Designing a minibinder against a GNAT family acetyltransferase

The target is an acetyltransferase of the GNAT family from Oxalobacteraceae, and the sequence used may represent just one domain. Its binding site spans several strands and the neighboring loops, where hydrophobic and charged side chains lie together. The binder is a helical protein of 92 residues.

Target sequence: MDLDLQFRLMKAAPTAKVLQAFRQDANMAGIAPPANAADARGRIQWISVELKNRQIGIARLELAAPEFCFVSELMILSAYRGQGIGHWVMKRVEQYCLELGIKRLLLEAGHGTDNFYKSQAFVADPLIPRLLRKEINPFQRKMFSPLFQ

Starting binder sequence: MKEKVEKLYELSNNPEESLEYLMEVRKEYSDDEFEEILIELGEKLEKEDKLEEFGKVLFKSEEGVNPPTSPYGLARYILLYVDSKEEAKEKQ

Predicted starting complex, target first:
Amino acid sequence: MDLDLQFRLMKAAPTAKVLQAFRQDANMAGIAPPANAADARGRIQWISVELKNRQIGIARLELAAPEFCFVSELMILSAYRGQGIGHWVMKRVEQYCLELGIKRLLLEAGHGTDNFYKSQAFVADPLIPRLLRKEINPFQRKMFSPLFQ
Amino acid sequence: MKEKVEKLYELSNNPEESLEYLMEVRKEYSDDEFEEILIELGEKLEKEDKLEEFGKVLFKSEEGVNPPTSPYGLARYILLYVDSKEEAKEKQ
């Protein structure tokens, strides 16, 4: 998709008002927010998904380099769903993580989203079936990057 | 919380006792508090170069599991693991 989308690294966490609006739109208002106590290493990066200066999506990346990035709060406004934007966002998240040397994406699929992630090569975690994971192969980047040549 | 960290440390070489105690502690604390206990445990183990061994012992790791090897990553994974075990137990 090429509808002038932007993948913006947010300088600060979204305000409570903004996050609540996304959660209400996604029918997640009754679901507990992610735990915050684990930020002792300072690795929470929020993503704003924007269509020409309008924020239409959000995602929370919990970066534990080099082991993994845990993706949560991935929400695209309902008016914009069904256009491949979620897929575009996940490709950009994977690219961002690859640049950071992160080996793995982890997430819990929301109700009815299993096929969305599995079509992008996520597989069930061997110990925790609700958890989907995707290994990020650093050799693919090195094999095809200018530095390898 | 400190006594929980010390007991988890003492049990760290026994996967069955560690998991059982983790599930007991999980019920006593919020997500945030439980993760803080696990991060403190992981940092203690990391200082002694025992963190990776702990993850392998707890998960009885074979090829393909590849548990996280940092205090933060392991704490997050343990929380999810313990909750999945509790859900399975409740469905019996």

All structures and changes in binding described here are computational predictions, not measurements. Each variant is made from, and compared with, the best design so far, called the parent sequence.

1. The first variant changes arginine 76 to serine and leucine 80 to isoleucine, both in binder helix 5. Arg76 forms a salt bridge with target Glu62 and lies against Phe68, while Leu80 contacts target Leu131. The variant underperforms by a wide margin in silico and is discarded. It has no reliably predicted binding mode. Serine lacks arginine's reach and charge, a likely cause, although isoleucine may contribute.

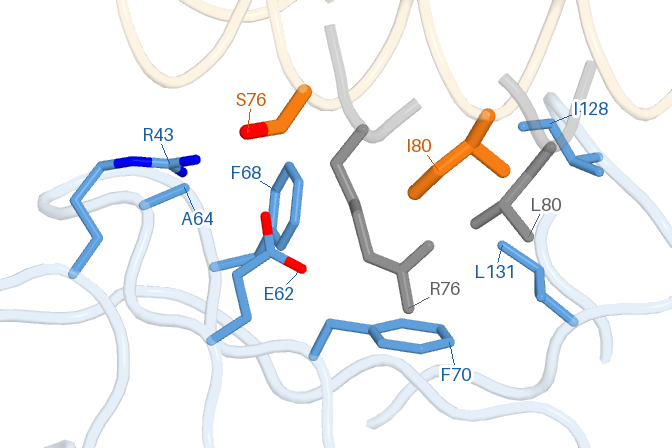
Arginine 76 to serine and leucine 80 to isoleucine near target Glu62, Phe68 and Leu131, with old side chains in gray, new ones in orange and target residues in blue. Dashes in these pictures mark polar contacts in a single prediction; the text counts only contacts that most of the models share.

2. Four substitutions come together: glutamate 35 to leucine in helix 3, asparagine 66 to glutamate in a loop, and tyrosine 72 to leucine and glycine 73 to alanine in helix 5. On the target, Glu35 grazes Ala35 and Ala38, Asn66 makes a backbone hydrogen bond to Arg104, and Gly73 skims Ala64 and Phe68. Tyr72 contacts target Ala38 and Ala64 and hydrogen-bonds to Glu62. This combination outperforms the start in silico and becomes the parent sequence. Leu72 now rests on target Arg43 and Ala64, and Ala73 on Glu67 and Phe68. Leu35 remains peripheral, Glu66 has no lasting partner, and two backbone hydrogen bonds to target Arg133 disappear. Closer packing by helix 5 may outweigh the lost bonds, but no single substitution can be credited.

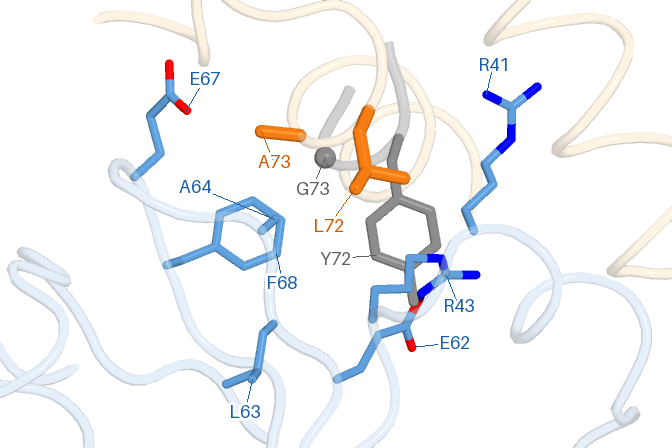
Tyrosine 72 to leucine and glycine 73 to alanine, with target Arg43, Glu62, Ala64, Glu67 and Phe68.

3. Loop proline 68 changes to methionine, while helix 5 takes leucine 80 to phenylalanine, tyrosine 81 to aspartate and glutamate 87 to threonine. The original residues meet, respectively, target Glu67 and Phe68, Phe70 and Leu131, Ile128, and Arg130. In silico the variant underperforms, so it is dropped. Phe80 adds contacts with target Ile128 and Arg130, and binder Glu66 pairs with target Arg104. However, Met68 and Asp81 touch the target only lightly, and Thr87 loses the salt bridge to Arg130. These losses probably exceed the gains.

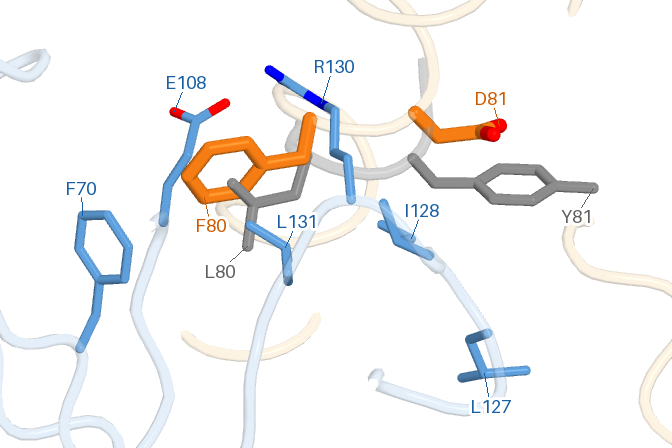
Leucine 80 to phenylalanine and tyrosine 81 to aspartate, with target Phe70, Ile128, Arg130 and Leu131.

4. Aspartate 83 to valine alters a helix 5 residue that only brushes target Arg130. The substitution underperforms in silico and is not kept. Val83 has no persistent target contact, and the interface shifts elsewhere, with binder Arg76 no longer packing against target Glu62. Aspartate may offer a useful negative charge near Arg130, or the β-branched valine may suit the helix poorly.

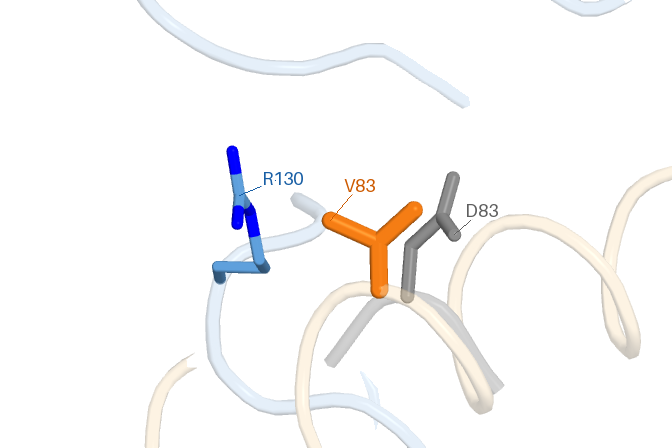
Aspartate 83 to valine, with target Arg130.

5. In helix 3, aspartate 32 changes to valine and isoleucine 39 to glutamate. Asp32 lies against target Ala35 and Ala37, hydrogen-bonding to the latter's backbone, and Ile39 rests on target Arg41. The pair underperforms in silico, leaving the parent sequence in place. Glu39 forms salt bridges with target Arg41 and Arg43, but Val32 merely grazes Ala38. Binder Arg76 and Lys91 also come close to target Arg60 and Arg130, respectively. Repulsion and the lost hydrogen bond may outweigh the new ion pairs.

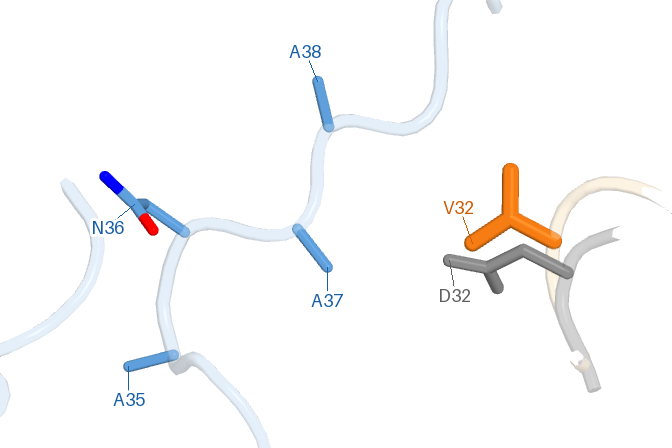
Aspartate 32 to valine, with target Ala35, Asn36, Ala37 and Ala38.

6. Glycine 42 to alanine affects a helix 3 position with no consistent target contact. The variant outperforms its parent sequence in silico and replaces it. Ala42 also stays clear of the target, and binder Asp32 loses its hydrogen bond to target Ala37, so contacts do not explain the gain. Alanine favors helices more than glycine does and may stabilize this one.

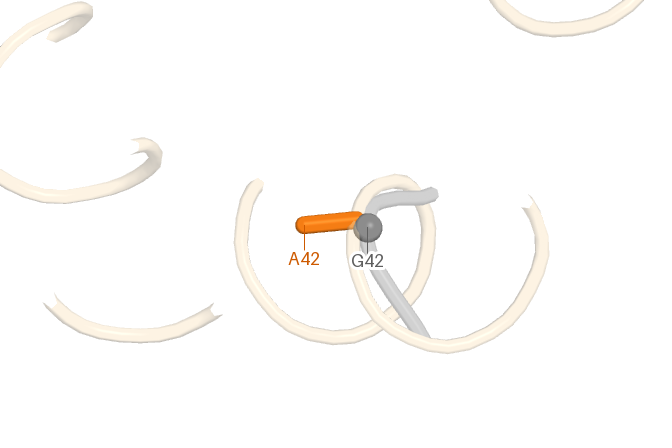
Glycine 42 to alanine, with no target residue near enough to draw.

7. Threonine 69 to lysine replaces a loop residue that hydrogen-bonds to target Glu67 through both backbone and side chain. The two sequences perform about equally in silico, and threonine stays. Lys69 keeps only the backbone bond, suggesting that the side-chain bond is dispensable or that lysine's charge compensates for it.

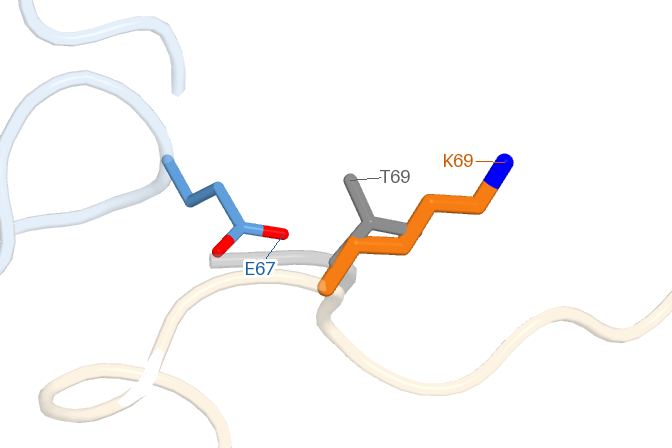
Threonine 69 to lysine, with target Glu67.

8. In the same loop, proline 67 to isoleucine exchanges a residue resting on target Leu127. The result underperforms in silico and is set aside. Ile67 still meets Leu127, and binder Glu66 even gains a salt bridge to target Arg104. Since the contact survives, proline's value may lie in restraining the loop backbone.

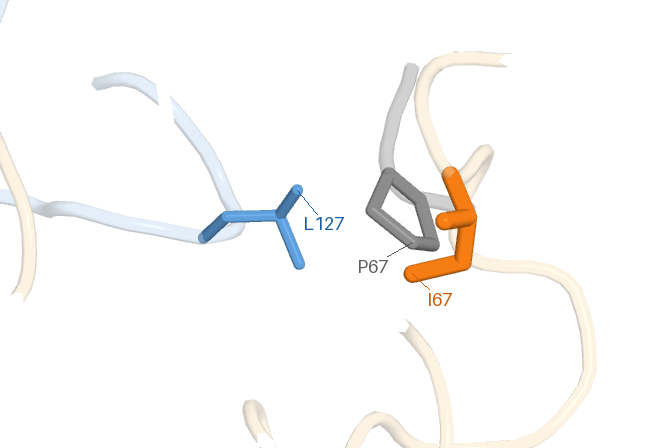
Proline 67 to isoleucine, with target Leu127.

9. Valine 65 to threonine, in the loop, accompanies alanine 73 to tyrosine. Val65 contacts target Pro126 and Leu127, and Ala73 sits against target Glu67 and Phe68. This variant underperforms severely in silico and is rejected. Both positions keep their partners, and Tyr73 also reaches target Leu106 and hydrogen-bonds to Arg104, but binder Thr69 loses its backbone bond to target Glu67. The large ring may displace the loop, while Thr65 brings a polar hydroxyl to a hydrophobic patch.

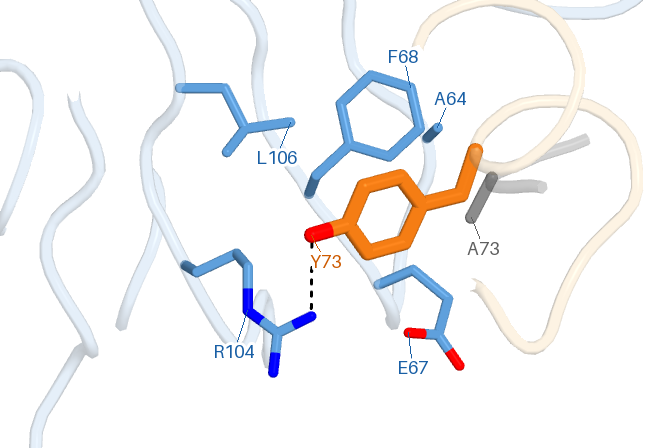
Alanine 73 to tyrosine, with target Glu67, Phe68, Arg104 and Leu106.

10. Phenylalanine 59 to isoleucine, in helix 4, is combined with tyrosine 77 to arginine, in helix 5. Both original rings contact target Leu127, and Tyr77 also meets Leu106 and Ile128 and hydrogen-bonds to Asp125. The variant falls far short in silico, and the parent sequence stands. The model cannot place it on the target with confidence. Arginine among hydrophobic residues is a plausible cause, though the loss of Phe59 may also matter.

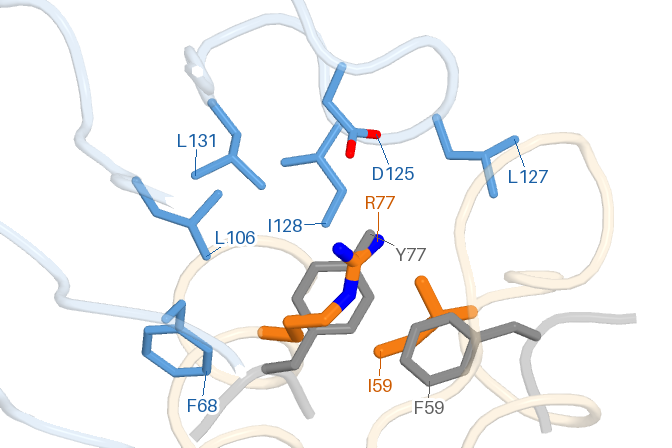
Tyrosine 77 to arginine and phenylalanine 59 to isoleucine, with target Leu106, Asp125, Leu127 and Ile128.

11. Proline 68 changes to isoleucine and arginine 76 to asparagine. In this parent sequence, Pro68 only skims target Glu67 and Phe68, while Arg76 pairs with target Glu62 and covers Phe68. Heavy underperformance in silico rules the variant out. Ile68 packs against Glu67, and Asn76 hydrogen-bonds to Glu62 but no longer reaches Phe68. A short, neutral amide probably cannot replace arginine, although the loop substitution may add to the cost.

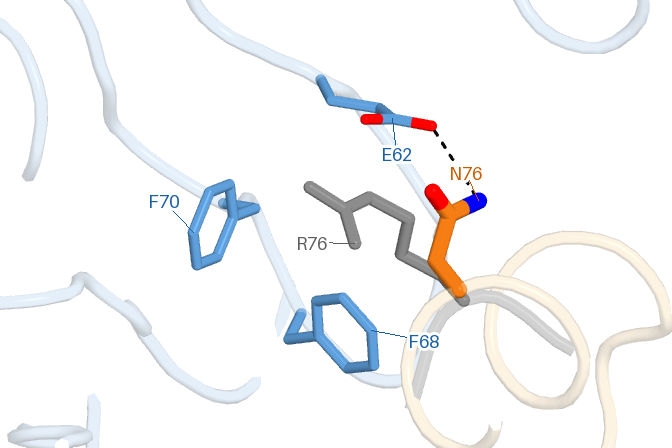
Arginine 76 to asparagine, with target Glu62, Phe68 and Phe70.

12. Glutamate 36 to serine, in helix 3, joins arginine 76 to alanine. The original residues form salt bridges with target Arg41 and Glu62, respectively. In silico this variant greatly underperforms and is abandoned. No dependable complex is predicted, plausibly because both ion pairs are removed. Three replacements of Arg76 have now accompanied large losses, which implicates it, though none is tested alone.

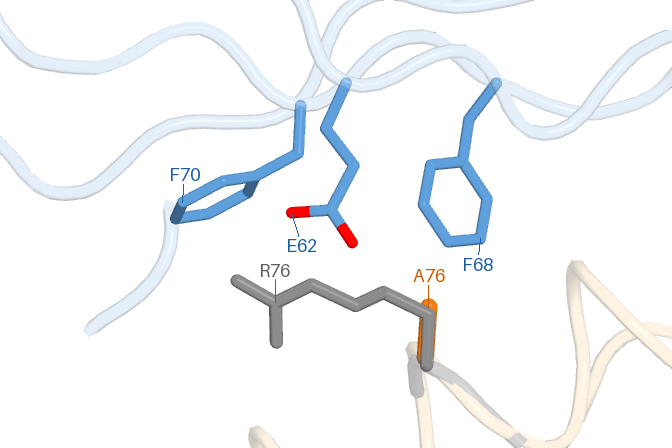
Arginine 76 to alanine, with the variant laid onto the earlier design's pose beside target Glu62, Phe68 and Phe70.

13. Phenylalanine 59 to tyrosine is paired with alanine 73 to leucine. Phe59 rests on target Leu127, and Ala73 on target Glu67 and Phe68. The parent sequence is retained, as the variant underperforms sharply in silico. Both new residues keep the same partners, so contacts offer little explanation. Together with variant 9, the result suggests limited room at position 73, but the added hydroxyl at 59 could also be responsible.

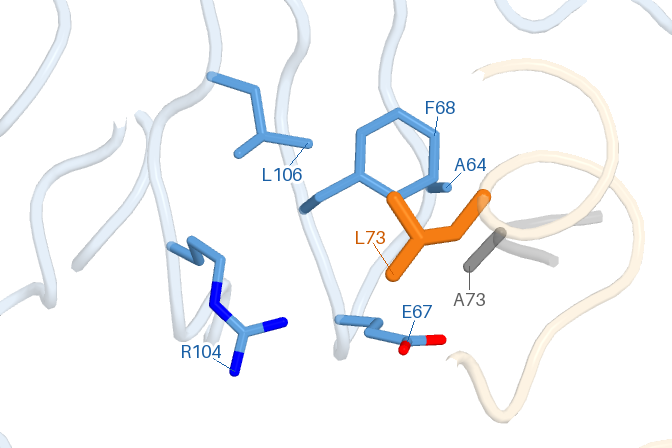
Alanine 73 to leucine, with target Ala64, Glu67 and Phe68.

14. Proline 68 to alanine tests, on its own, the loop residue that skims target Glu67 and Phe68. Performance in silico is essentially unchanged, and proline remains. Ala68 still brushes Glu67. The ring appears unnecessary here, although this does not show that the bulkier residues tried earlier are harmless.

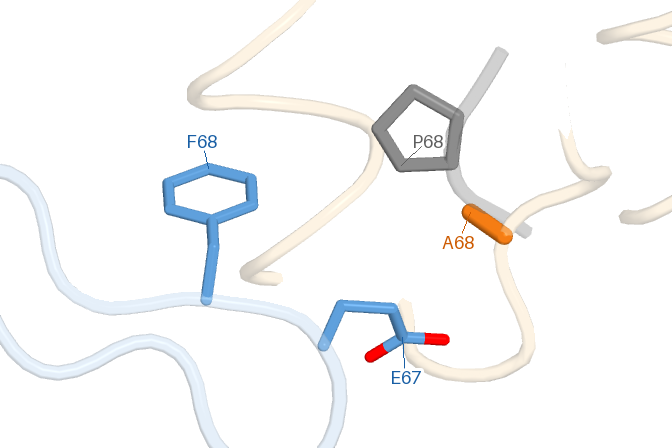
Proline 68 to alanine, with target Glu67 and Phe68.

15. Two loop positions change, aspartate 49 to glycine and serine 70 to threonine. Asp49 has no regular target partner, whereas Ser70 hydrogen-bonds to target Glu67 through backbone and side chain. The variant outperforms the parent sequence in silico and is adopted. Thr70 packs against Glu67 in place of those bonds, Gly49 stays off the target, and binder Phe59 gains contact with target Ile128. Threonine's methyl group may improve the fit, or glycine may ease a turn, and the two cannot be separated.

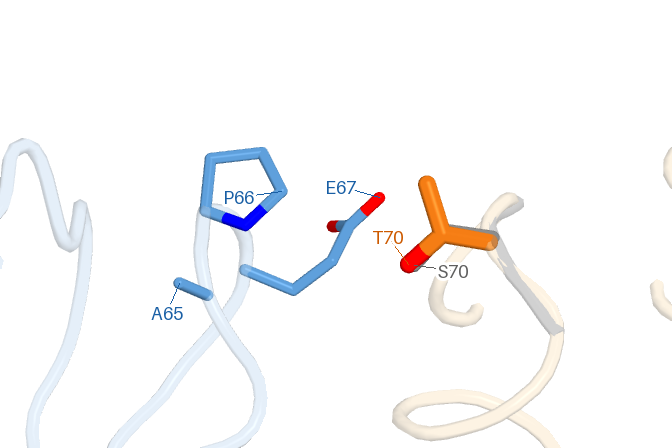
Serine 70 to threonine, with target Ala65, Pro66 and Glu67.

Variant 15 is the best design overall. It carries the substitutions of variants 2, 6 and 15, far outperforms the start in silico, and has a confidently predicted interface.

Final binder sequence: MKEKVEKLYELSNNPEESLEYLMEVRKEYSDDEFLEILIELAEKLEKEGKLEEFGKVLFKSEEGVEPPTTPLALARYILLYVDSKEEAKEKQ

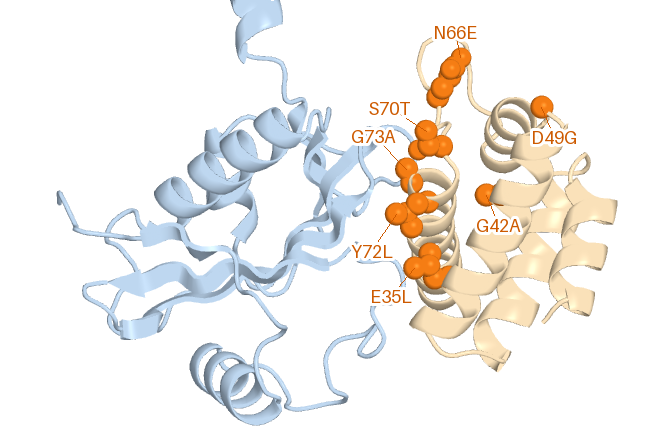
The final complex, with the target in pale blue, the binder in pale orange and side chains that differ from the start as orange spheres.

Against this target, the predictions favor an interface centered on binder helix 5. Position 76 suits a long, positive side chain that pairs with target Glu62 and lies on Phe68. Tyrosine at 77 combines hydrophobic packing with a hydrogen bond to target Asp125. Leucine at 72 and a small alanine at 73 fit against the target's strands, and Leu80 covers target Phe70 and Leu131. Binder Phe59, Val65, Pro67 and Tyr81 supply nonpolar surface to the target loop from Pro126 to Ile128.

At the edges, the favored design sets acidic residues against target arginines, with Glu36 and Glu43 facing Arg41, and Glu87 and Asp83 near Arg130. Binder Asp32 hydrogen-bonds to the backbone of target Asn36, Thr69 and Thr70 hold target Glu67, and Ala42 helps without touching the target.

The predictions argue against replacing Pro67 with isoleucine or Asp83 with valine. From combined substitutions, they also caution against shortening residue 76, enlarging residue 73 beyond alanine, or putting charge at 77 or 81. An extra contact or salt bridge does not by itself ensure better predicted binding.